Biochemist: How does a nanobody grip a site that mixes a lysine-rich helix with a loop of greasy side chains and polar backbone? The target is a death-on-curing family toxin from Enterococcus faecium.

Target sequence: MRYLSTKEIIKINAKVILRHSPGEMIGVKDANALDMAVKQPSQAVFNQELYPEVYEKAAILAINLAKKHPFHNGNKRTALVAMLLFLQWIVGNSGLELVDWFFIYFSLHNIYYTK

Starting nanobody: QVQLVESGGGLVQAGGSLRLSCAASGFTGEIIFIYWYRQAPGKEREWVAAIIVVVDGIRYADSVKGRFTISRDNAKNTVYLQMNSLKPEDTAVYYCNVDSLGPSGSVGSYWGQGTQVTVSA

Backbone model:
């Protein structure tokens, strides 16, 4: 399983801000929220993963980045890019069907707007 | 321990220039962001400029763009803020702020004590 590191997520946020929000403040707003977002997809209790499925890991990563606001700006866009990169690394370029992408997007959208 | 020490502040006439320095020491992690902030009397602290070390990027607040230049000398572990065409509204205490990534993947944020810049009309 290939998880995104703190540095990789910071790089994603920096690139999102540089491309889409050129006048906005950049950087980490809440270091604890960032650490939680990075580590929660791999969290386990008694050798049992809390998020065993790939789509669950992708969803909790995106939720924490979008809703816990670890960055000053670009949290929602960072969440989307991070989720897509995570899924691409796990399933590879050949692994994820269009229906799977639609289901993941729809599930994330419902969680994002209902929580 | 981590220390950030600002210097180079002072009194200058409008239209003048100053160069601020921030000497960094004691970092054990990777420096990922470097910032300058300022706080005028009775106002909230505001962001001025940043080096985004992880992607070699530089950003400025709109109020200082074209007048201020942030830079870094890695050999001296020193960050600079070159301030040109100074205005009375630039009068503030200027702070250096550094975020570093520790060995556990946690981000720490460190602040200097500040240096006063006063721009007279």
């Amino acid at each position: 399983m290939r998880y995104l590191s703190t540095k990789e997520i910071i790089k994603i946020n920096a690139k999102v801000i540089l491309r889409h929000s050129p006048g906005e403040m950049i950087g980490v707003k809440d270091a604890n929220a960032l650490d939680m977002a990075v580590k929660q997809p791999s969290q386990a209790v008694f050798n049992q993963e809390l998020y065993p499925e790939v789509y669950e890991k992708a969803a909790i990563l995106a939720i924490n980045l979008a809703k816990k606001h670890p960055f000053h700006n670009g949290n929602k866009r960072t969440a989307l890019v991070a989720m897509l990169l995570f899924l691409q690394w796990i399933v590879g370029n050949s692994g994820l069907e269009l229906v799977d992408w639609f289901f993941i997007y729809f599930s994330l959208h419902n969680i994002y707007y209902t929580k | 321990q981590v220390q950030l020490v600002e210097s180079g502040g002072g009194l200058v006439q409008a239209g003048g220039s100053l160069r601020l320095s921030c000497a960094a020491s004691g970092f054990t992690g990777e420096i990922i962001f470097i910032y300058w902030y300022r706080q005028a009397p009775g106002k909230e602290r505001e962001w001025v400029a940043a080096i985004i070390v992880v992607v070699d990027g530089i950003r400025y607040a709109d109020s200082v763009k074209g007048r201020f230049t942030i830079s870094r000398d890695n050999a001296k572990n020193t960050v600079y803020l070159q301030m040109n065409s100074l205005k009375p509204e630039d009068t503030a205490v200027y702070y250096c702020n550094v975020d570093s990534l520790g060995p556990s993947g946690s981000v720490g944020s460190y602040w200097g004590q500040g240096t006063q810049v006063t721009v007279s009309a």

Structural biologist: The structures and binding effects here are all calculated, and only experiments could confirm them. Numbering runs sequentially along each chain, with no antibody scheme.

Biochemist: What about leucine in place of the binder's Tyr35, in CDR1?

Structural biologist: Predicted affinity is much lower. Tyr35 only grazes target Ile26, Gly27 and Val28, so its contacts don't explain the loss, and the mutant has no reliable pose.

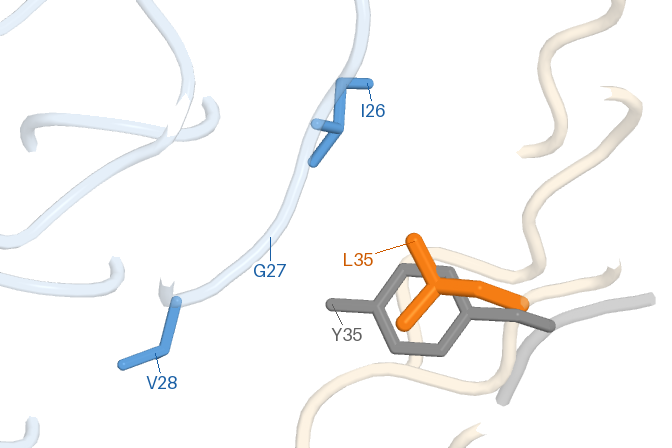
Leucine (orange) in place of Tyr35 (gray), beside target Ile26, Gly27 and Val28 (blue). The close-ups each come from a single predicted structure, whose polar contacts are dashed; the text counts only contacts that most of the models share.

Biochemist: Isoleucine in place of Leu101, in CDR3?

Structural biologist: That is expected to hurt. Leu101 rests against target Thr6 and Lys7. The mutant's placement is uncertain, but branching nearer the backbone may spoil that fit.

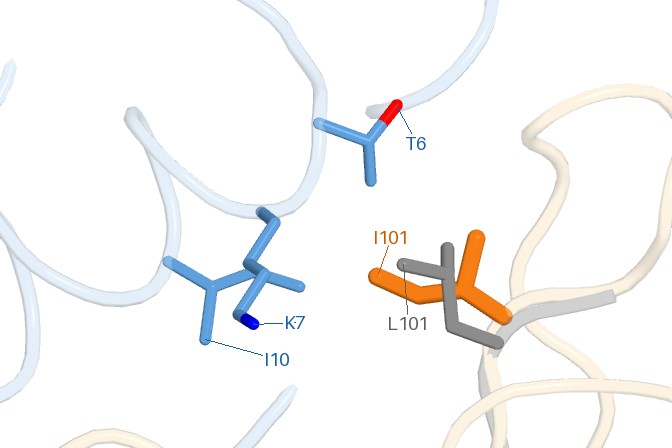
Isoleucine in place of Leu101, near target Thr6, Lys7 and Ile10.

Biochemist: And glutamate in place of Leu101?

Structural biologist: It underperforms in silico, again without a dependable pose. Although target Lys7 is positive, binder Glu30 already pairs with it, and leucine's shape and greasiness may matter more here.

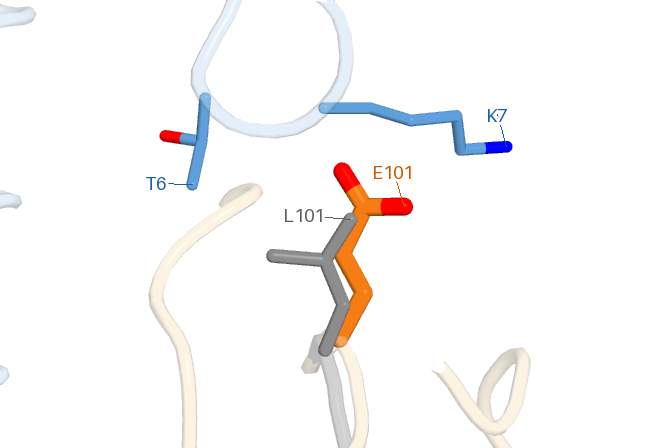
Glutamate in place of Leu101, near target Thr6 and Lys7.

Biochemist: Alanine in place of Tyr35, with tyrosine in place of Asp99 in CDR3?

Structural biologist: The pair is predicted to weaken binding greatly. Both original residues just brush the target loop, Asp99 at Val28. No trustworthy pose emerges, and the edits' effects can't be separated.

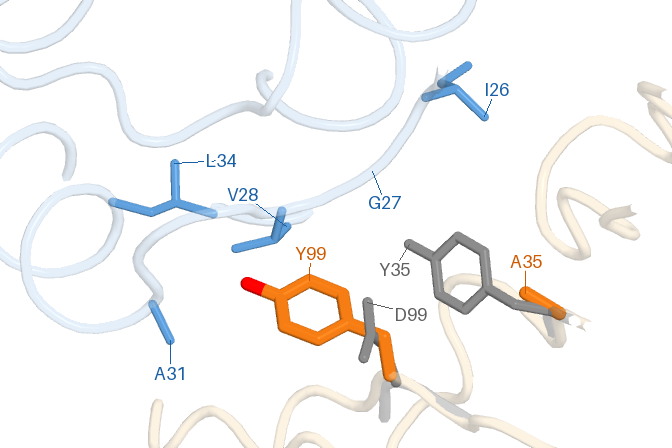
Alanine in place of Tyr35 and tyrosine in place of Asp99, overlaid on the earlier pose near target Ile26, Gly27 and Val28.

Biochemist: Arginine in place of Phe33, in CDR1?

Structural biologist: This mutant is predicted to bind far more weakly. Phe33 spans target helix and loop, contacting Ile10, Ile26 and Gly27. Arginine yields no clear pose; presumably its charge suits that nonpolar patch poorly.

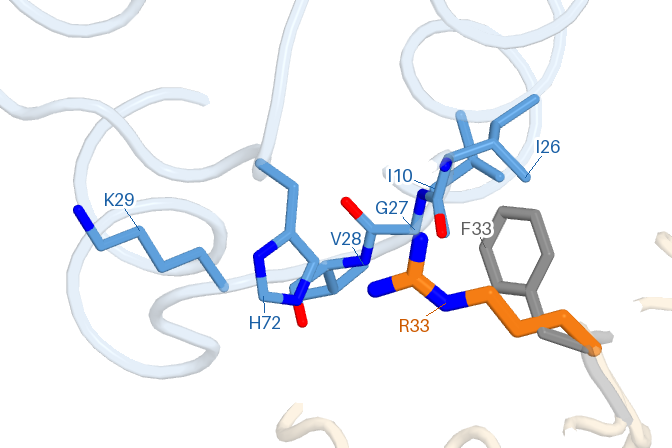
Arginine in place of Phe33, overlaid on the earlier pose near target Ile10, Ile26 and Gly27.

Biochemist: Tyrosine in place of Ile52, in CDR2?

Structural biologist: Predicted affinity is much higher, and this becomes the incumbent. Isoleucine simply leans on target Ile26, whereas tyrosine also hydrogen-bonds to its backbone. Serving both the greasy and polar parts of the loop probably outweighs the packing lost between binder Tyr37 and target Met25, and binder Arg59 and target Pro22.

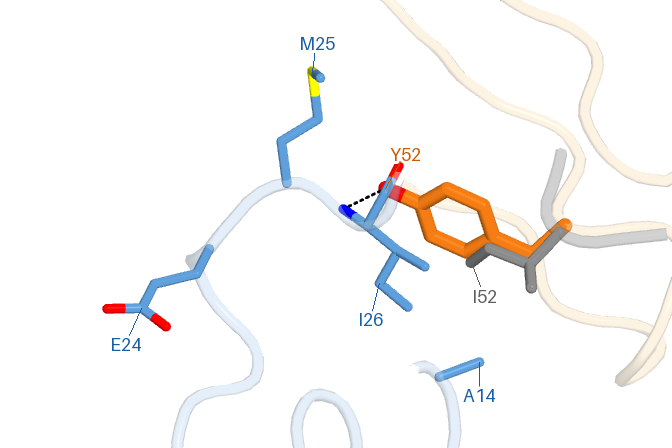
Tyrosine in place of Ile52, near target Glu24, Met25 and Ile26.

Biochemist: Arginine in place of Ser106, in CDR3?

Structural biologist: It underperforms badly in silico. Serine scarcely reaches target Asp35, while arginine packs against it, forms a salt bridge and hydrogen-bonds to target Asn32. Those attractive contacts leave the result unexplained.

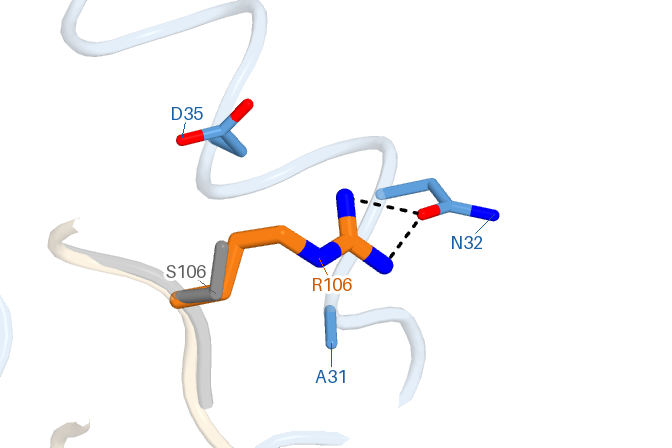
Arginine in place of Ser106, near target Asn32 and Asp35.

Biochemist: Leucine in place of Arg59 in CDR2, with serine in place of Asp99?

Structural biologist: Together they are expected to help, and both enter the incumbent. Arg59 lies against target Leu18, whereas leucine only skims Pro22, Gly23 and Glu24. Position 99 goes from brushing target Val28 to no lasting contact. Shedding charges that lack partners on the target might help, but neither edit can be credited alone.

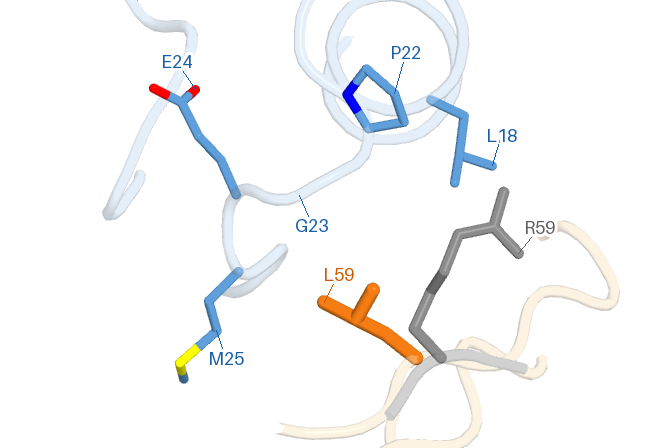
Leucine in place of Arg59, near target Leu18, Pro22, Gly23 and Glu24.

Biochemist: Tryptophan in place of Tyr35?

Structural biologist: It is predicted to weaken binding sharply. In the incumbent, Tyr35 now packs against target Met25 and hydrogen-bonds to the Ile26 backbone. Tryptophan, which gives no reliable pose, is bulkier and, like leucine, lacks tyrosine's hydroxyl, so both shape and bonding may suffer.

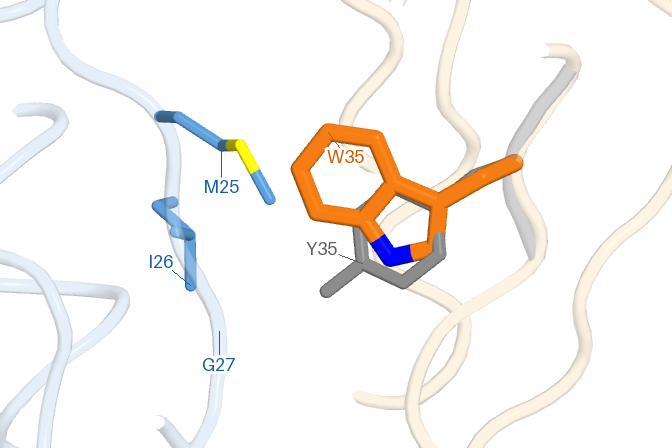
Tryptophan in place of Tyr35, overlaid on the earlier pose near target Met25, Ile26 and Gly27.

Biochemist: Leucine in place of Phe33?

Structural biologist: Predicted affinity falls steeply. The pose is unresolved, but greasiness alone seems insufficient to replace a flat ring across target Ile10, Ile26 and Gly27.

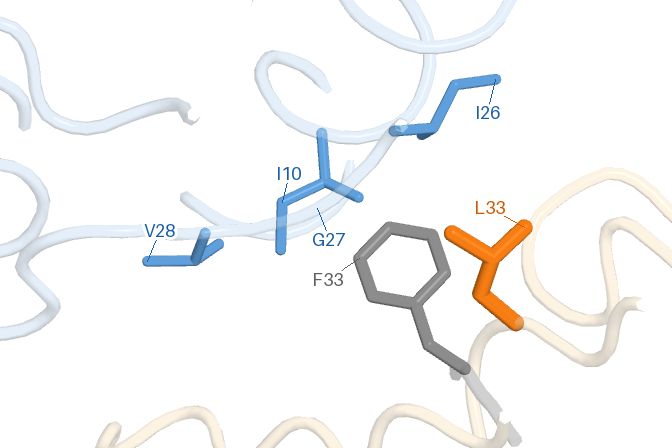
Leucine in place of Phe33, near target Ile10, Ile26 and Gly27.

Biochemist: Tryptophan in place of Phe33?

Structural biologist: That is expected to hurt greatly too, and the placement is again uncertain. Taken with arginine and leucine, it suggests that this patch fits phenylalanine's particular size and shape.

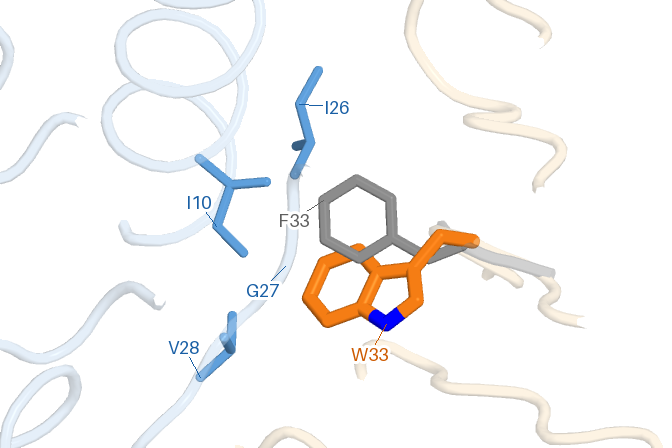
Tryptophan in place of Phe33, overlaid on the earlier pose near target Ile10, Ile26 and Gly27.

Biochemist: Isoleucine in place of Tyr52, with isoleucine in place of Val54, both in CDR2?

Structural biologist: This mutant is predicted to bind much more weakly. Ile52 touches target Leu18 and Ile26 but cannot supply tyrosine's hydrogen bond. Ile54 adds target Ile10 to valine's contacts with Lys7 and Lys11. Binder Tyr35 and Leu59 gain packing, while Gly105 loses its backbone hydrogen bond to target Thr6. The earlier comparison at position 52 points to losing tyrosine as a cause; Ile54's own effect is unknown.

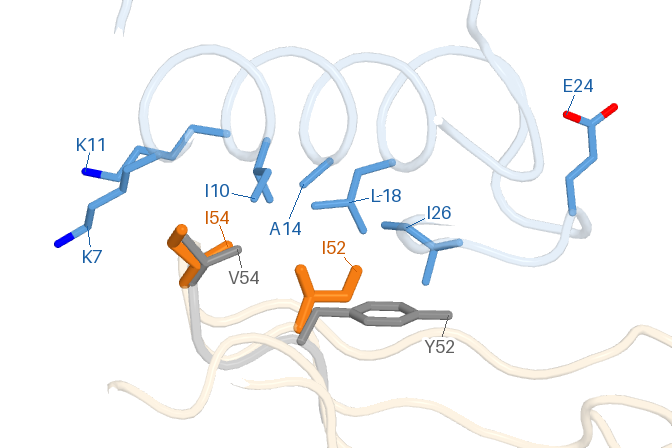
Isoleucine in place of both Tyr52 and Val54, near target Lys7, Ile10, Lys11, Leu18 and Ile26.

Biochemist: Histidine in place of Gly105, in CDR3?

Structural biologist: Predicted affinity is lower. The backbone hydrogen bond to target Thr6 survives, so the contacts offer no explanation. Glycine's flexibility may suit this loop.

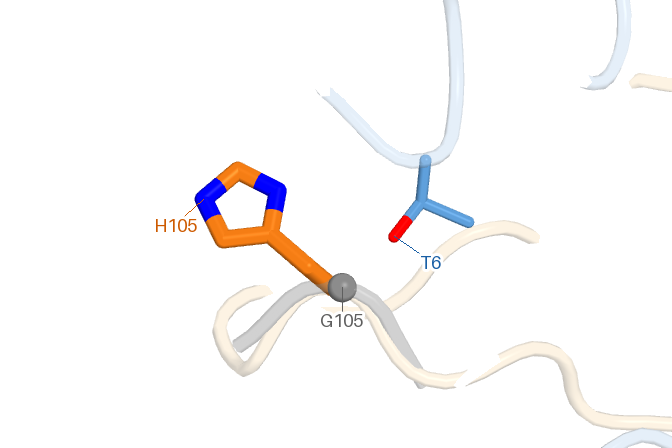
Histidine in place of Gly105, beside target Thr6.

Biochemist: Leucine in place of Tyr52?

Structural biologist: It underperforms by a wide margin in silico. Leucine settles on target Ala14 and Leu18, giving up both the packing and the hydrogen bond at Ile26. The pose shifts: despite some new packing in CDR1, binder Glu30, Phe33 and Gly105 lose contacts with target Lys7, Ile26 and Thr6, respectively. Tyrosine seems to hold the wider interface in register.

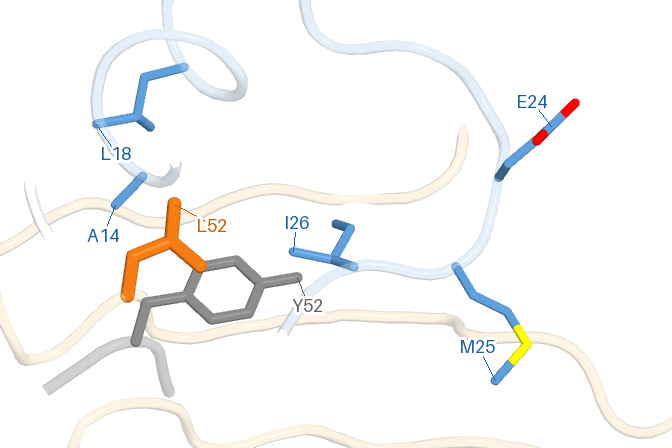
Leucine in place of Tyr52, near target Ala14, Leu18 and Ile26.

Biochemist: Serine in place of Leu59?

Structural biologist: That is predicted to strengthen binding, so Ser59 joins the incumbent. Like leucine, it only skims target Pro22 and Glu24. The contacts reveal little, but a small polar residue may suit this edge better than a greasy one with little to pack against.

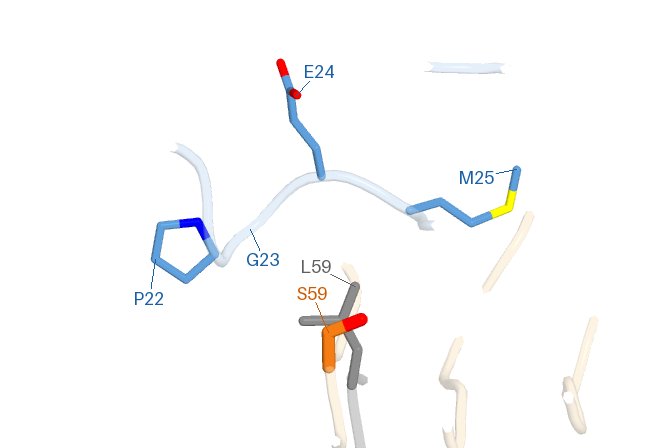
Serine in place of Leu59, near target Pro22, Gly23 and Glu24.

Biochemist: Glycine in place of Val54?

Structural biologist: Predicted affinity is far lower. Valine lies against target Lys7 and Lys11, whose long stems offer nonpolar surface; glycine makes no stable contact. Binder Tyr37, Trp47 and Ala50 gain packing on the target loop, but Tyr52 lets go of target Ile26 and Glu30 loses packing on Lys7. Valine probably braces the neighboring contacts.

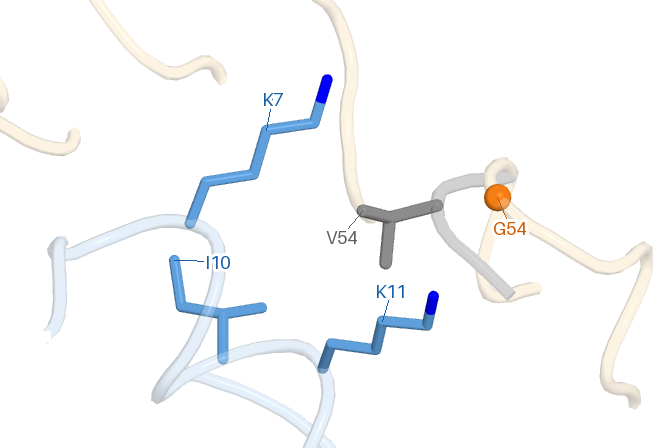
Glycine in place of Val54, near target Lys7, Ile10 and Lys11.

Biochemist: Valine in place of Phe33, with asparagine in place of Tyr35?

Structural biologist: The combination is expected to hurt severely. The nanobody adopts a different pose, with Val33 against target Gln88 and Asn35 just reaching it. Removing both rings apparently releases the target loop, though their separate contributions can't be read here.

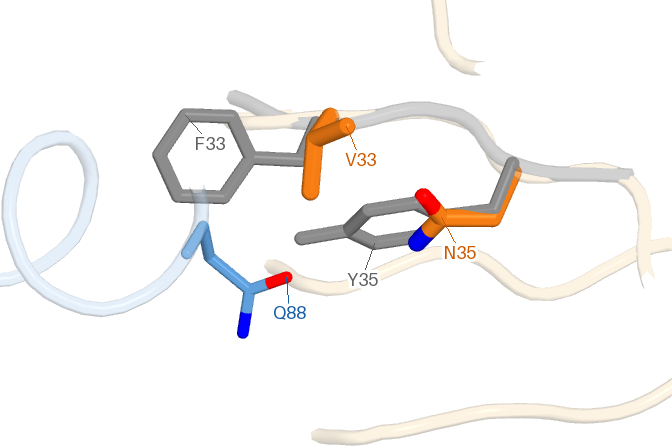
Valine in place of Phe33 and asparagine in place of Tyr35, with the old binder overlaid on the new pose near target Gln88.

Biochemist: Lysine in place of Gly57, in CDR2?

Structural biologist: Predicted affinity is essentially unchanged, so the incumbent keeps glycine. Lysine packs against target Leu18, which glycine hardly reaches, but the added contact brings no evident benefit.

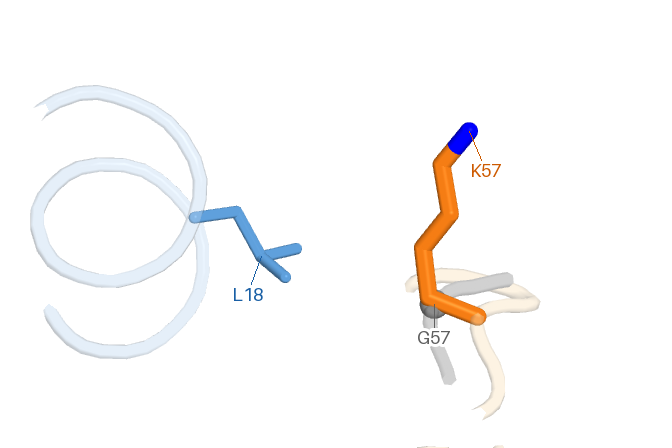
Lysine in place of Gly57, beside target Leu18.

Biochemist: Which design comes out best?

Structural biologist: The one carrying Tyr52, Ser59 and Ser99. It is predicted to bind far more tightly than the starting nanobody, with a confidently modelled interface.

Final sequence: QVQLVESGGGLVQAGGSLRLSCAASGFTGEIIFIYWYRQAPGKEREWVAAIYVVVDGISYADSVKGRFTISRDNAKNTVYLQMNSLKPEDTAVYYCNVSSLGPSGSVGSYWGQGTQVTVSA

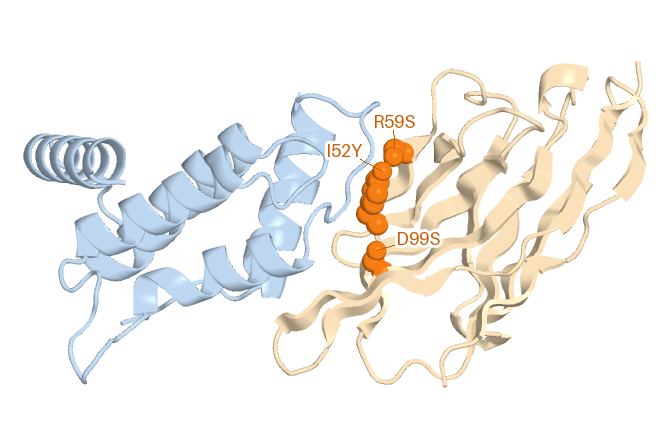
The final complex, with the target pale blue, the binder pale orange and side chains differing from the start as orange spheres.

Biochemist: So what does this target want from a binder?

Structural biologist: The predictions favor precisely fitting aromatics around the target loop: Phe33 across Ile10, Ile26 and Gly27, and Tyr35 and Tyr52 combining packing with hydrogen bonds to the Ile26 backbone. Along the target helix, they favor Val54 against Lys7 and Lys11, Leu101 against Thr6 and Lys7, and glycine at binder position 105. Binder Glu30, Trp47, Val55 and Val107 also contact the target, though no mutant tests them.

At the edge, small polar Ser59 is preferred, while Ser99 is supported only as part of a pair. The predictions argue against resizing the key rings, stripping the side chain from position 54, or adding charge at binder positions 33, 101 or 106, even where a salt bridge can form.